# Editing a minibinder against a DUF309 protein

The target is a DUF309 domain-containing protein from Planctomycetota.

Target sequence: MPPEGLSLHDERAGWLEGVRLFNDGHFFEAHNAWEEIWHRVTDRRREKFYRAVIQAAVTLELLRRGRAVGVRQVYVSCLKLFEGLPETFMGLHIPGFVAKLRHAIEPVIEDLETRTTRIDPTRLFAIELEYDAFADSRNGEAARIERDPAAGCPETDGAAPPK

Starting binder: SPLEQIADFREEAGESFKEVLKESGSKESIEKFLRGFAKKKGIDPEKFAKFFMDNYEEMVEIFLLILPR

Predicted complex (target, then binder):
Amino acid sequence: MPPEGLSLHDERAGWLEGVRLFNDGHFFEAHNAWEEIWHRVTDRRREKFYRAVIQAAVTLELLRRGRAVGVRQVYVSCLKLFEGLPETFMGLHIPGFVAKLRHAIEPVIEDLETRTTRIDPTRLFAIELEYDAFADSRNGEAARIERDPAAGCPETDGAAPPK
Amino acid sequence: SPLEQIADFREEAGESFKEVLKESGSKESIEKFLRGFAKKKGIDPEKFAKFFMDNYEEMVEIFLLILPR
Repeated sequence: MPPEGLSLHDERAGWLEGVRLFNDGHFFEAHNAWEEIWHRVTDRRREKFYRAVIQAAVTLELLRRGRAVGVRQVYVSCLKLFEGLPETFMGLHIPGFVAKLRHAIEPVIEDLETRTTRIDPTRLFAIELEYDAFADSRNGEAARIERDPAAGCPETDGAAPPK
Repeated sequence: SPLEQIADFREEAGESFKEVLKESGSKESIEKFLRGFAKKKGIDPEKFAKFFMDNYEEMVEIFLLILPR
């Protein structure tokens, strides 16, 4: 028996509210907004995507709190969740987002001995959506959720943190 | 890596671990649970538990921020 349904209209609203909060630097609130919809999403890839962006927001919240070990841990977890998702998904170009996230936490991952950190506001970034993942289409929602992942972009250069 | 091992722990054992924290929260019970998970996964139980406990406050803070599946 399926759990309580989430309309596409309500999912879109929750997704975009989280994006707005993230872009305003309200990372704790962004993760809450996405958690509100995540439990009710039944599509396996969208569910995994929400877990990934929730943890991206938590990474930045821990950065704001000065928690260097936590930043590294959740960042690694976030990267694992993005694995296997299409390169562009939910309107987001994932390698580009990950590169910006890595840049924002760079001092923490370049010095694995540091235990505290501070946010550098000049390294913060906005989520930029390339399309509306929930727009109607003749091909259905799946065709709108992802873009051609092979569109000439190399995948390797923006990905992994140092271990 | 220890970071990846913690990520796996949170994914696979997070709900059970939250219950351990609620029941007792003692260092001994926490360490026993961590070693049990590590042994099940074929990773060094003492190194895994030591890493977690050396960073305990941040590890628990993560569990408070990230809801289990």

All structures and binding effects here are computed, not measured.

## The binder's third helix and its two ends

Round 1 changes serine 1 to lysine and glutamate 58 to leucine. Relative to the parent sequence, the pair makes the predicted interaction much weaker. Ser1 has no stable contact, but Glu58, in the third helix, hydrogen-bonds to the backbone of target Val69 and Gly70. A leucine side chain cannot do that, which makes it the likelier cause, though the variant has no reliable pose to inspect.

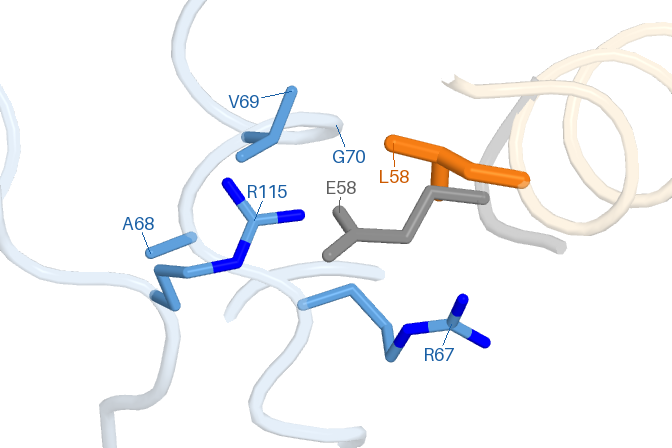
Glutamate 58 to leucine, with the old side chain gray, the new one orange, and target residues including Val69, Gly70 and Arg115 blue. Throughout, dashed lines are the polar contacts of just the one model drawn; some don't hold up in repeat predictions, and the text doesn't count them.

Round 2 changes leucine 3 to asparagine and leucine 67 to arginine. Once these edits are made, the modelled interaction is strengthened, and both carry forward. Asn3, in the first helix, keeps leucine's packing on target Gln73 and Val76 but leaves Arg72. In the binder's tail, Leu67 lay against target Glu35, Trp38 and His39; arginine instead forms a salt bridge with Glu35. That charge pairing may help, as may a new hydrogen bond from binder Arg69 to the target's Val41 backbone.

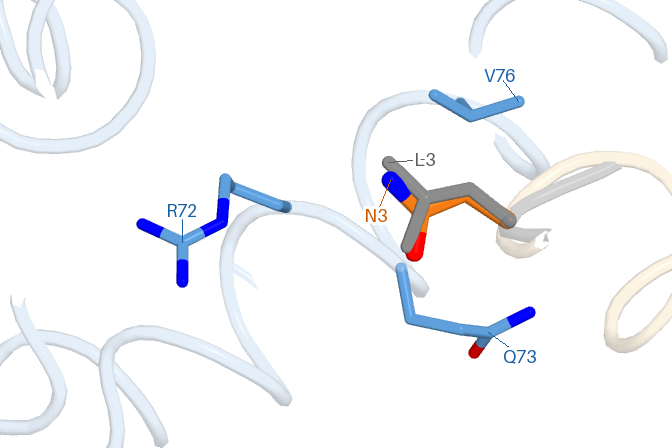
Leucine 3 to asparagine beside target Arg72, Gln73 and Val76.

Round 3 changes arginine 10 to phenylalanine, aspartate 54 to glutamate and leucine 65 to tyrosine. For this binder, predicted association is strongly disfavored relative to the parent sequence. Phe10 loses arginine's hydrogen bonds to target Gln73 and Ser77. Tyr65 keeps leucine's packing on target Phe28 and Val58 and hydrogen-bonds to Arg65, but loses Leu62 and the backbone bond to His31. Either loss could outweigh the backbone bond that binder Glu54 gains to target Arg115.

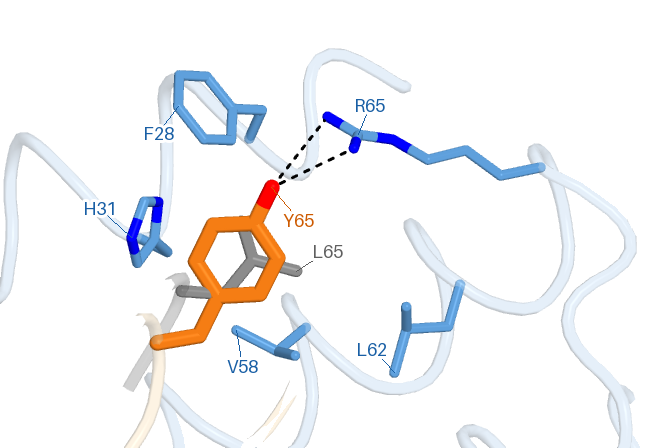
Leucine 65 to tyrosine among target Phe28, His31, Val58, Leu62 and Arg65.

Round 4 changes glutamate 58 to glutamine and isoleucine 62 to valine. The prediction is a gain in affinity, and this becomes the parent sequence. Gln58 keeps the bonds to the backbone of target Val69 and Gly70 and adds one to that of Arg115, plausibly because an amide can donate hydrogen bonds as well as accept them. The smaller Val62 keeps target Val74 but gives up Leu62, Gly70 and Gln73. Glutamine is the easier explanation, but neither edit is tested alone.

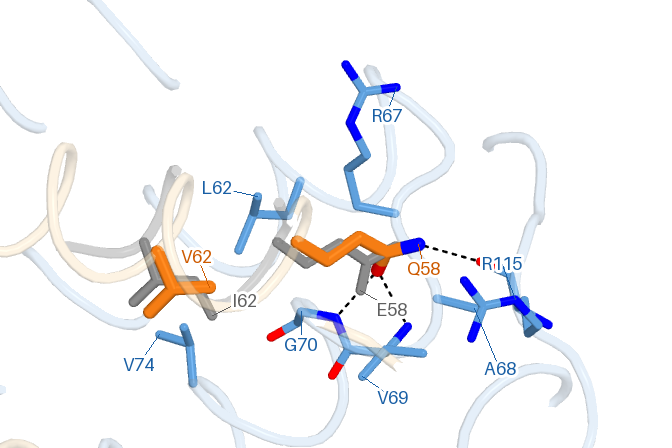
Glutamate 58 to glutamine and isoleucine 62 to valine, near target Val69, Gly70, Val74 and Arg115.

## The tail and the flanking helices

Round 5 changes aspartate 54 to asparagine and isoleucine 66 to leucine. Given these edits, the variant is expected to roughly equal the parent sequence in binding, and it is not adopted. Residue 54 bonds to target Arg115 through its own backbone either way. Leu66, just past the third helix, packs on target Gln55, Val58 and Val74, as isoleucine does.

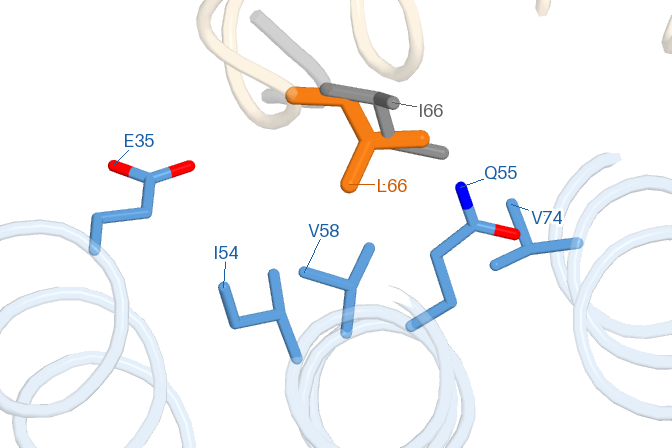
Isoleucine 66 to leucine beside target Gln55, Val58 and Val74.

Round 6 pairs glutamate 12 to aspartate with isoleucine 66 to leucine again. Relative to the parent sequence, which stays, the predicted interaction is neither stronger nor weaker. Neither acid at binder position 12 holds a contact, and Leu66 keeps the same partners. This site seems to accept either branched hydrocarbon.

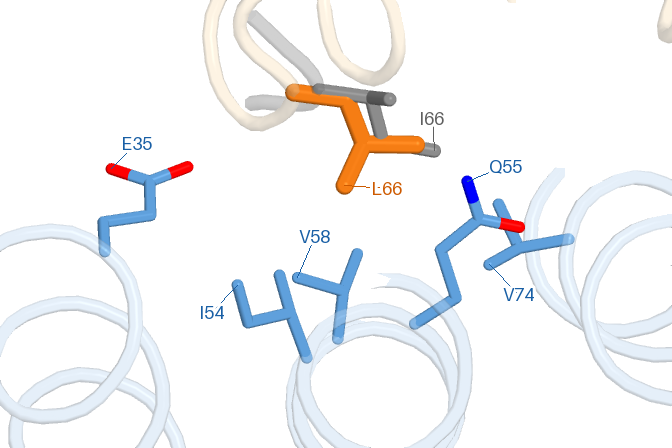
Isoleucine 66 to leucine, with target Ile54, Gln55, Val58 and Val74.

Round 7 changes lysine 39 to glutamate, glutamine 58 to glutamate and arginine 67 to leucine. Once they are made, the modelled interaction is undermined, so the parent sequence stays. Binder position 39, in the second helix, has no lasting contact either way. Glu58 loses the bond to the target's Arg115 backbone, consistent with round 4. The tail also shifts: Arg67 only grazes the target here, Leu67 loses even that, and binder Arg69 lets go of target Val41 and Glu47.

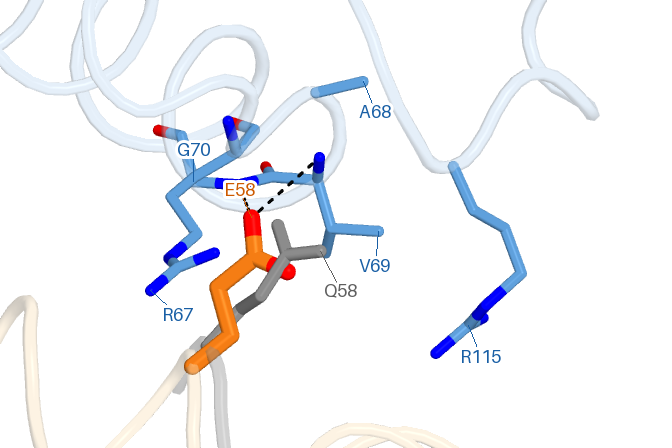
Glutamine 58 to glutamate near target Val69, Gly70 and Arg115.

Round 8 changes asparagine 3 to serine and arginine 67 to threonine. This binder's predicted association is on par with the parent sequence, which is retained. Ser3 keeps target Gln73 but loses Arg72 and Val76, while Thr67, like arginine, only brushes Glu35 and Trp38. Arginine at binder position 67 therefore looks replaceable in this background.

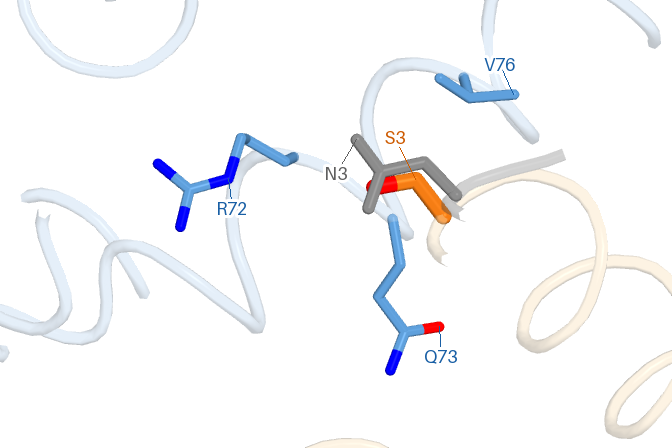
Asparagine 3 to serine beside target Arg72, Gln73 and Val76.

## The hydrophobic patch and the neighboring target loop

Round 9 changes aspartate 54 to tyrosine, valine 62 to isoleucine and leucine 65 to phenylalanine. The computed result is a large loss in affinity, and the edits are dropped. The contacts do not explain it: Tyr54 adds packing on target Arg115, Ile62 regains Gly70 and Gln73, and Phe65 adds Glu61 to leucine's partners. Together with round 3, it hints that a rigid ring fits poorly at binder position 65.

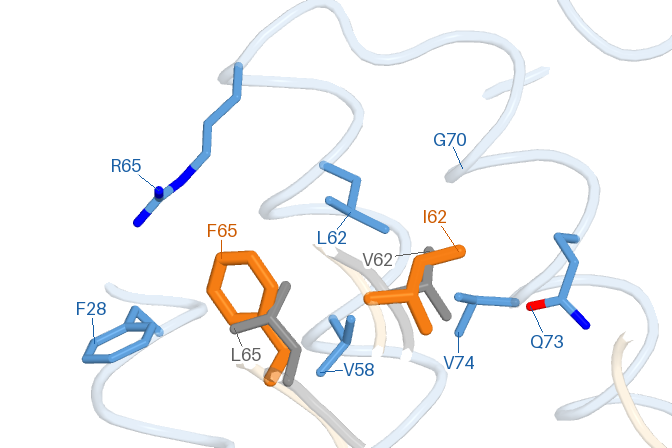
Leucine 65 to phenylalanine and valine 62 to isoleucine, with target Phe28, Val58, Leu62 and Val74.

Round 10 changes asparagine 3 to arginine and glutamine 58 to tyrosine. The variant is expected to fall far short of the parent sequence in binding, and is discarded. No dependable pose emerges. Tyrosine probably cannot reproduce glutamine's bonds to the target backbone, and binder Arg3 would put a positive charge near target Arg72.

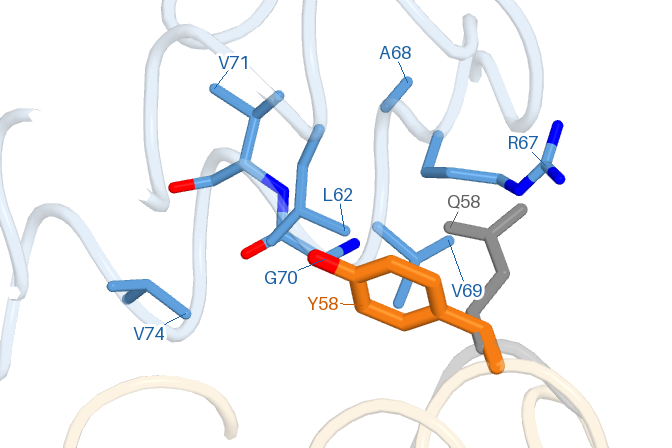
Glutamine 58 to tyrosine, laid onto the parent sequence's pose near target Arg67, Val69 and Gly70.

Round 11 changes aspartate 54 to threonine and leucine 65 to serine. Relative to the parent sequence, which stays, these make the predicted interaction much weaker. The model cannot place this variant with confidence either. Binder position 54 relies on a backbone contact, so suspicion falls on serine, which is too small and polar to cover target Phe28, Val58 and Leu62 as leucine does.

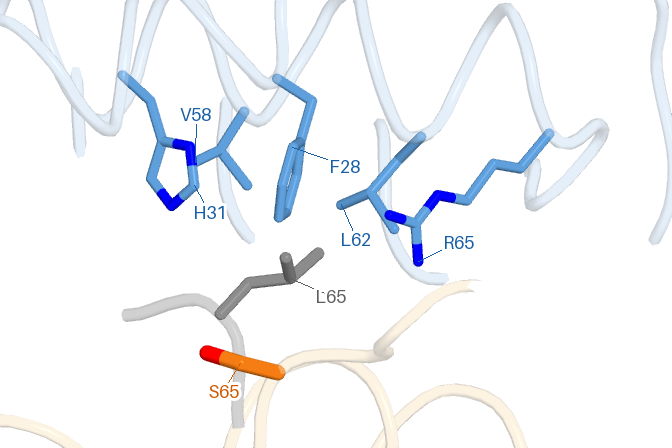
Leucine 65 to serine, laid onto the parent sequence's pose among target Phe28, Val58 and Leu62.

Round 12 changes methionine 59 to leucine and leucine 65 to methionine. With both made, the modelled interaction is strengthened, giving a new parent sequence. Met59 only skims target Val69, whereas Leu59 packs on Gln73. Met65 keeps target Phe28 and Val58, leaves Leu62 and Arg65, and recovers the backbone bond to His31. Its flexible hydrophobic chain may let the helix end settle better, though Leu59 could equally be responsible.

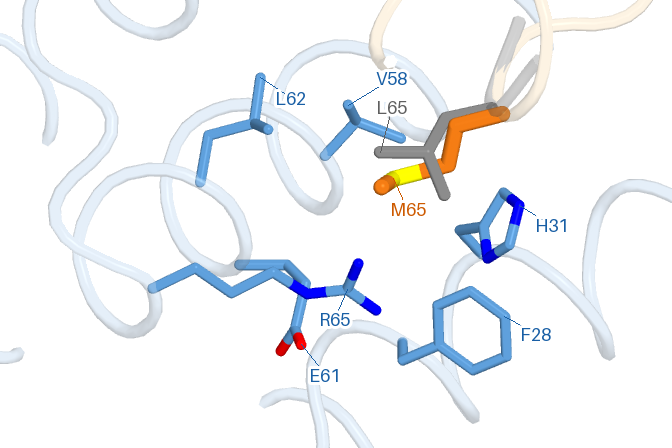
Leucine 65 to methionine among target Phe28, His31, Val58 and Leu62.

## The polar and charged contacts

Round 13 changes arginine 10 to tyrosine and arginine 67 to asparagine. For this binder, predicted association is disfavored relative to the parent sequence, which stays. Tyr10 still hydrogen-bonds to target Gln73 but only packs on Ser77. Asn67 loses the salt bridge that arginine makes to target Glu35 in this background, and binder Asp54 and Gln58 lose their bonds to Arg115. Thinner polar contact is a plausible cause.

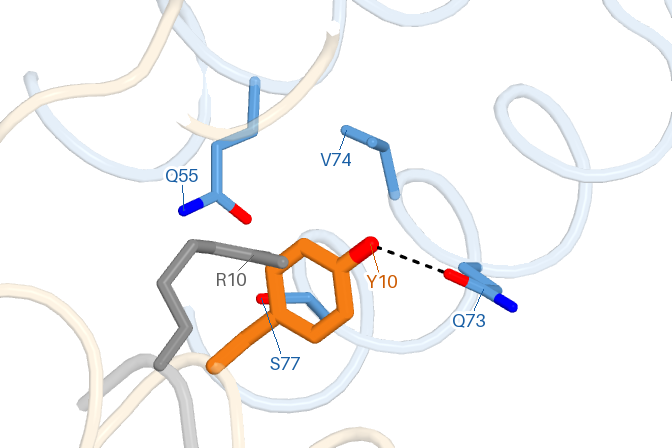
Arginine 10 to tyrosine beside target Gln55, Gln73 and Ser77.

Round 14 changes phenylalanine 9 to leucine, glutamate 31 to aspartate and arginine 69 to lysine. The prediction is a gain in affinity, and all three carry forward. The contacts offer no clear reason. Binder positions 9 and 31 have no steady hold on the target before or after, and Lys69 loses arginine's salt bridge to target Glu47 while staying near the like-charged Arg51.

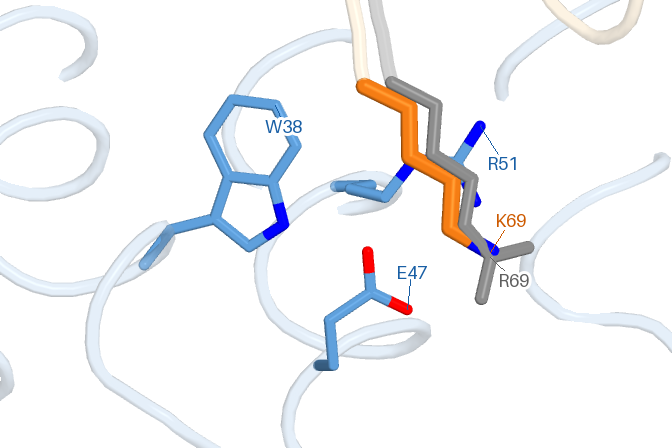
Arginine 69 to lysine near target Trp38, Glu47 and Arg51.

Round 15 changes asparagine 3 to serine and alanine 7 to valine. Given these edits, the variant is expected to bind less well than the parent sequence, and is set aside. Ser3 loses target Val76 and the backbone bond to Gln73. Val7 still packs on target Ser77, but binder Asp8 loses its salt bridge to Lys80. Since the round 8 variant tolerates serine, the bulkier valine may be nudging the first helix away.

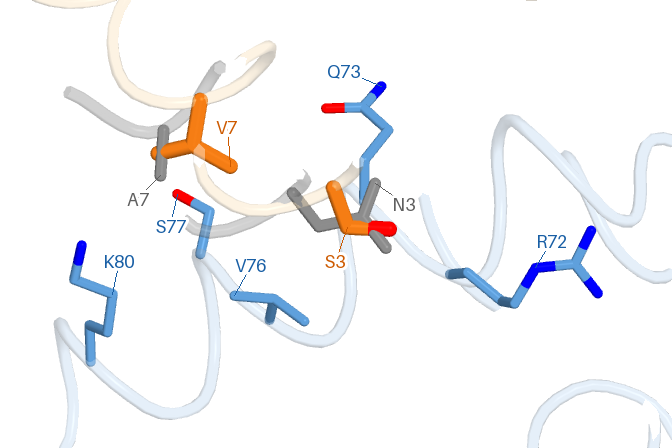
Asparagine 3 to serine and alanine 7 to valine, with target Gln73, Val76, Ser77 and Lys80.

Round 16 changes glutamate 11 to methionine and glutamate 61 to lysine. Relative to the parent sequence, the predicted interaction is much weaker, and the pair is dropped. Binder Glu11 forms a salt bridge with target Arg51, and binder Glu61 with target Arg65 and Arg67. Removing one negative charge and reversing the other likely explains why no credible pose is found.

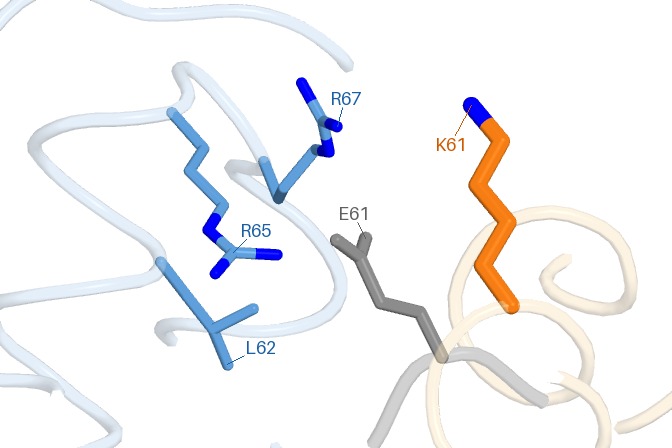
Glutamate 61 to lysine, laid onto the parent sequence's pose beside target Leu62, Arg65 and Arg67.

Round 17 changes glutamate 4 to tryptophan and glutamine 58 to asparagine. Once they are made, the modelled interaction is badly undermined, so the parent sequence stays. Trp4 packs on target Val76 and Lys80, which glutamate hardly reaches, but the salt bridge from binder Asp8 to Lys80 disappears. Asn58 keeps the bonds to target Val69 and Gly70 yet misses Arg115, presumably because it is shorter. Either edit could be responsible.

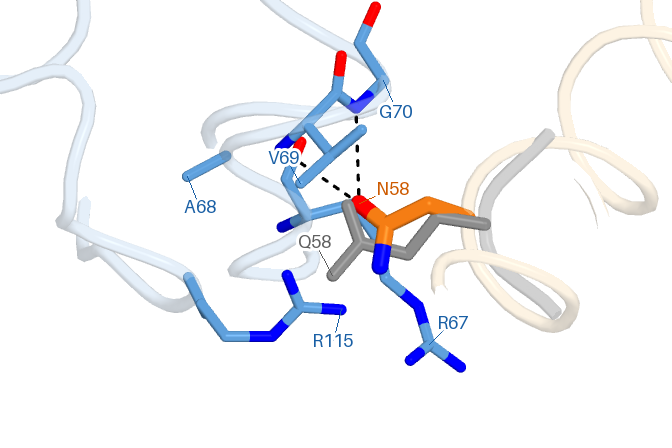
Glutamine 58 to asparagine near target Val69, Gly70 and Arg115.

## The whole interface

The best design is the round 14 variant, which combines the edits from rounds 2, 4, 12 and 14. It has a confidently modelled interface and is predicted to bind far better than the start.

Final binder: SPNEQIADLREEAGESFKEVLKESGSKESIDKFLRGFAKKKGIDPEKFAKFFMDNYEQLVEVFLMIRPK

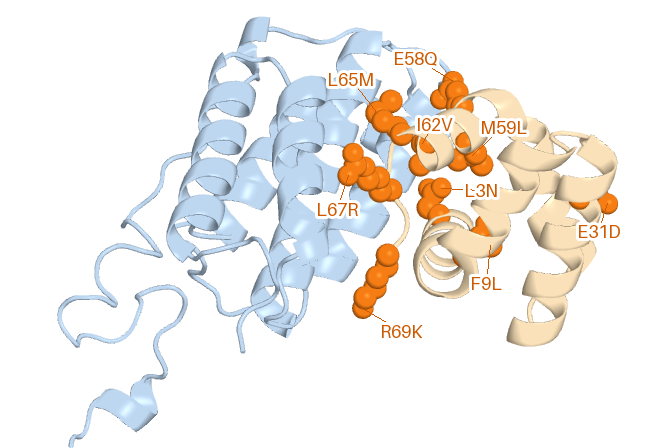
The final complex, with the target pale blue, the binder pale orange, and side chains that differ from the start as orange spheres.

Edits always come in groups here, so preferences at single positions are inferences. In the third helix and tail, the predictions favor glutamine at 58, which reaches the backbone of target Val69, Gly70 and Arg115, and glutamate at 61, facing target Arg65 and Arg67. They favor non-aromatic hydrophobic side chains on the patch around target Phe28, Val58 and Val74: valine at 62, methionine at 65, and isoleucine or leucine at 66. Leu59 packs on target Gln73, and the binder's Arg67 can pair with Glu35, though it seems less essential.

In the first helix, the predictions favor Asn3 and Arg10 against target Gln73, a small residue at 7, and acids at 8 and 11 for target Lys80 and Arg51. They disfavor rings at binder positions 10, 58 and 65, serine at 65, leucine or asparagine at 58, and a positive charge facing the target's arginine pair.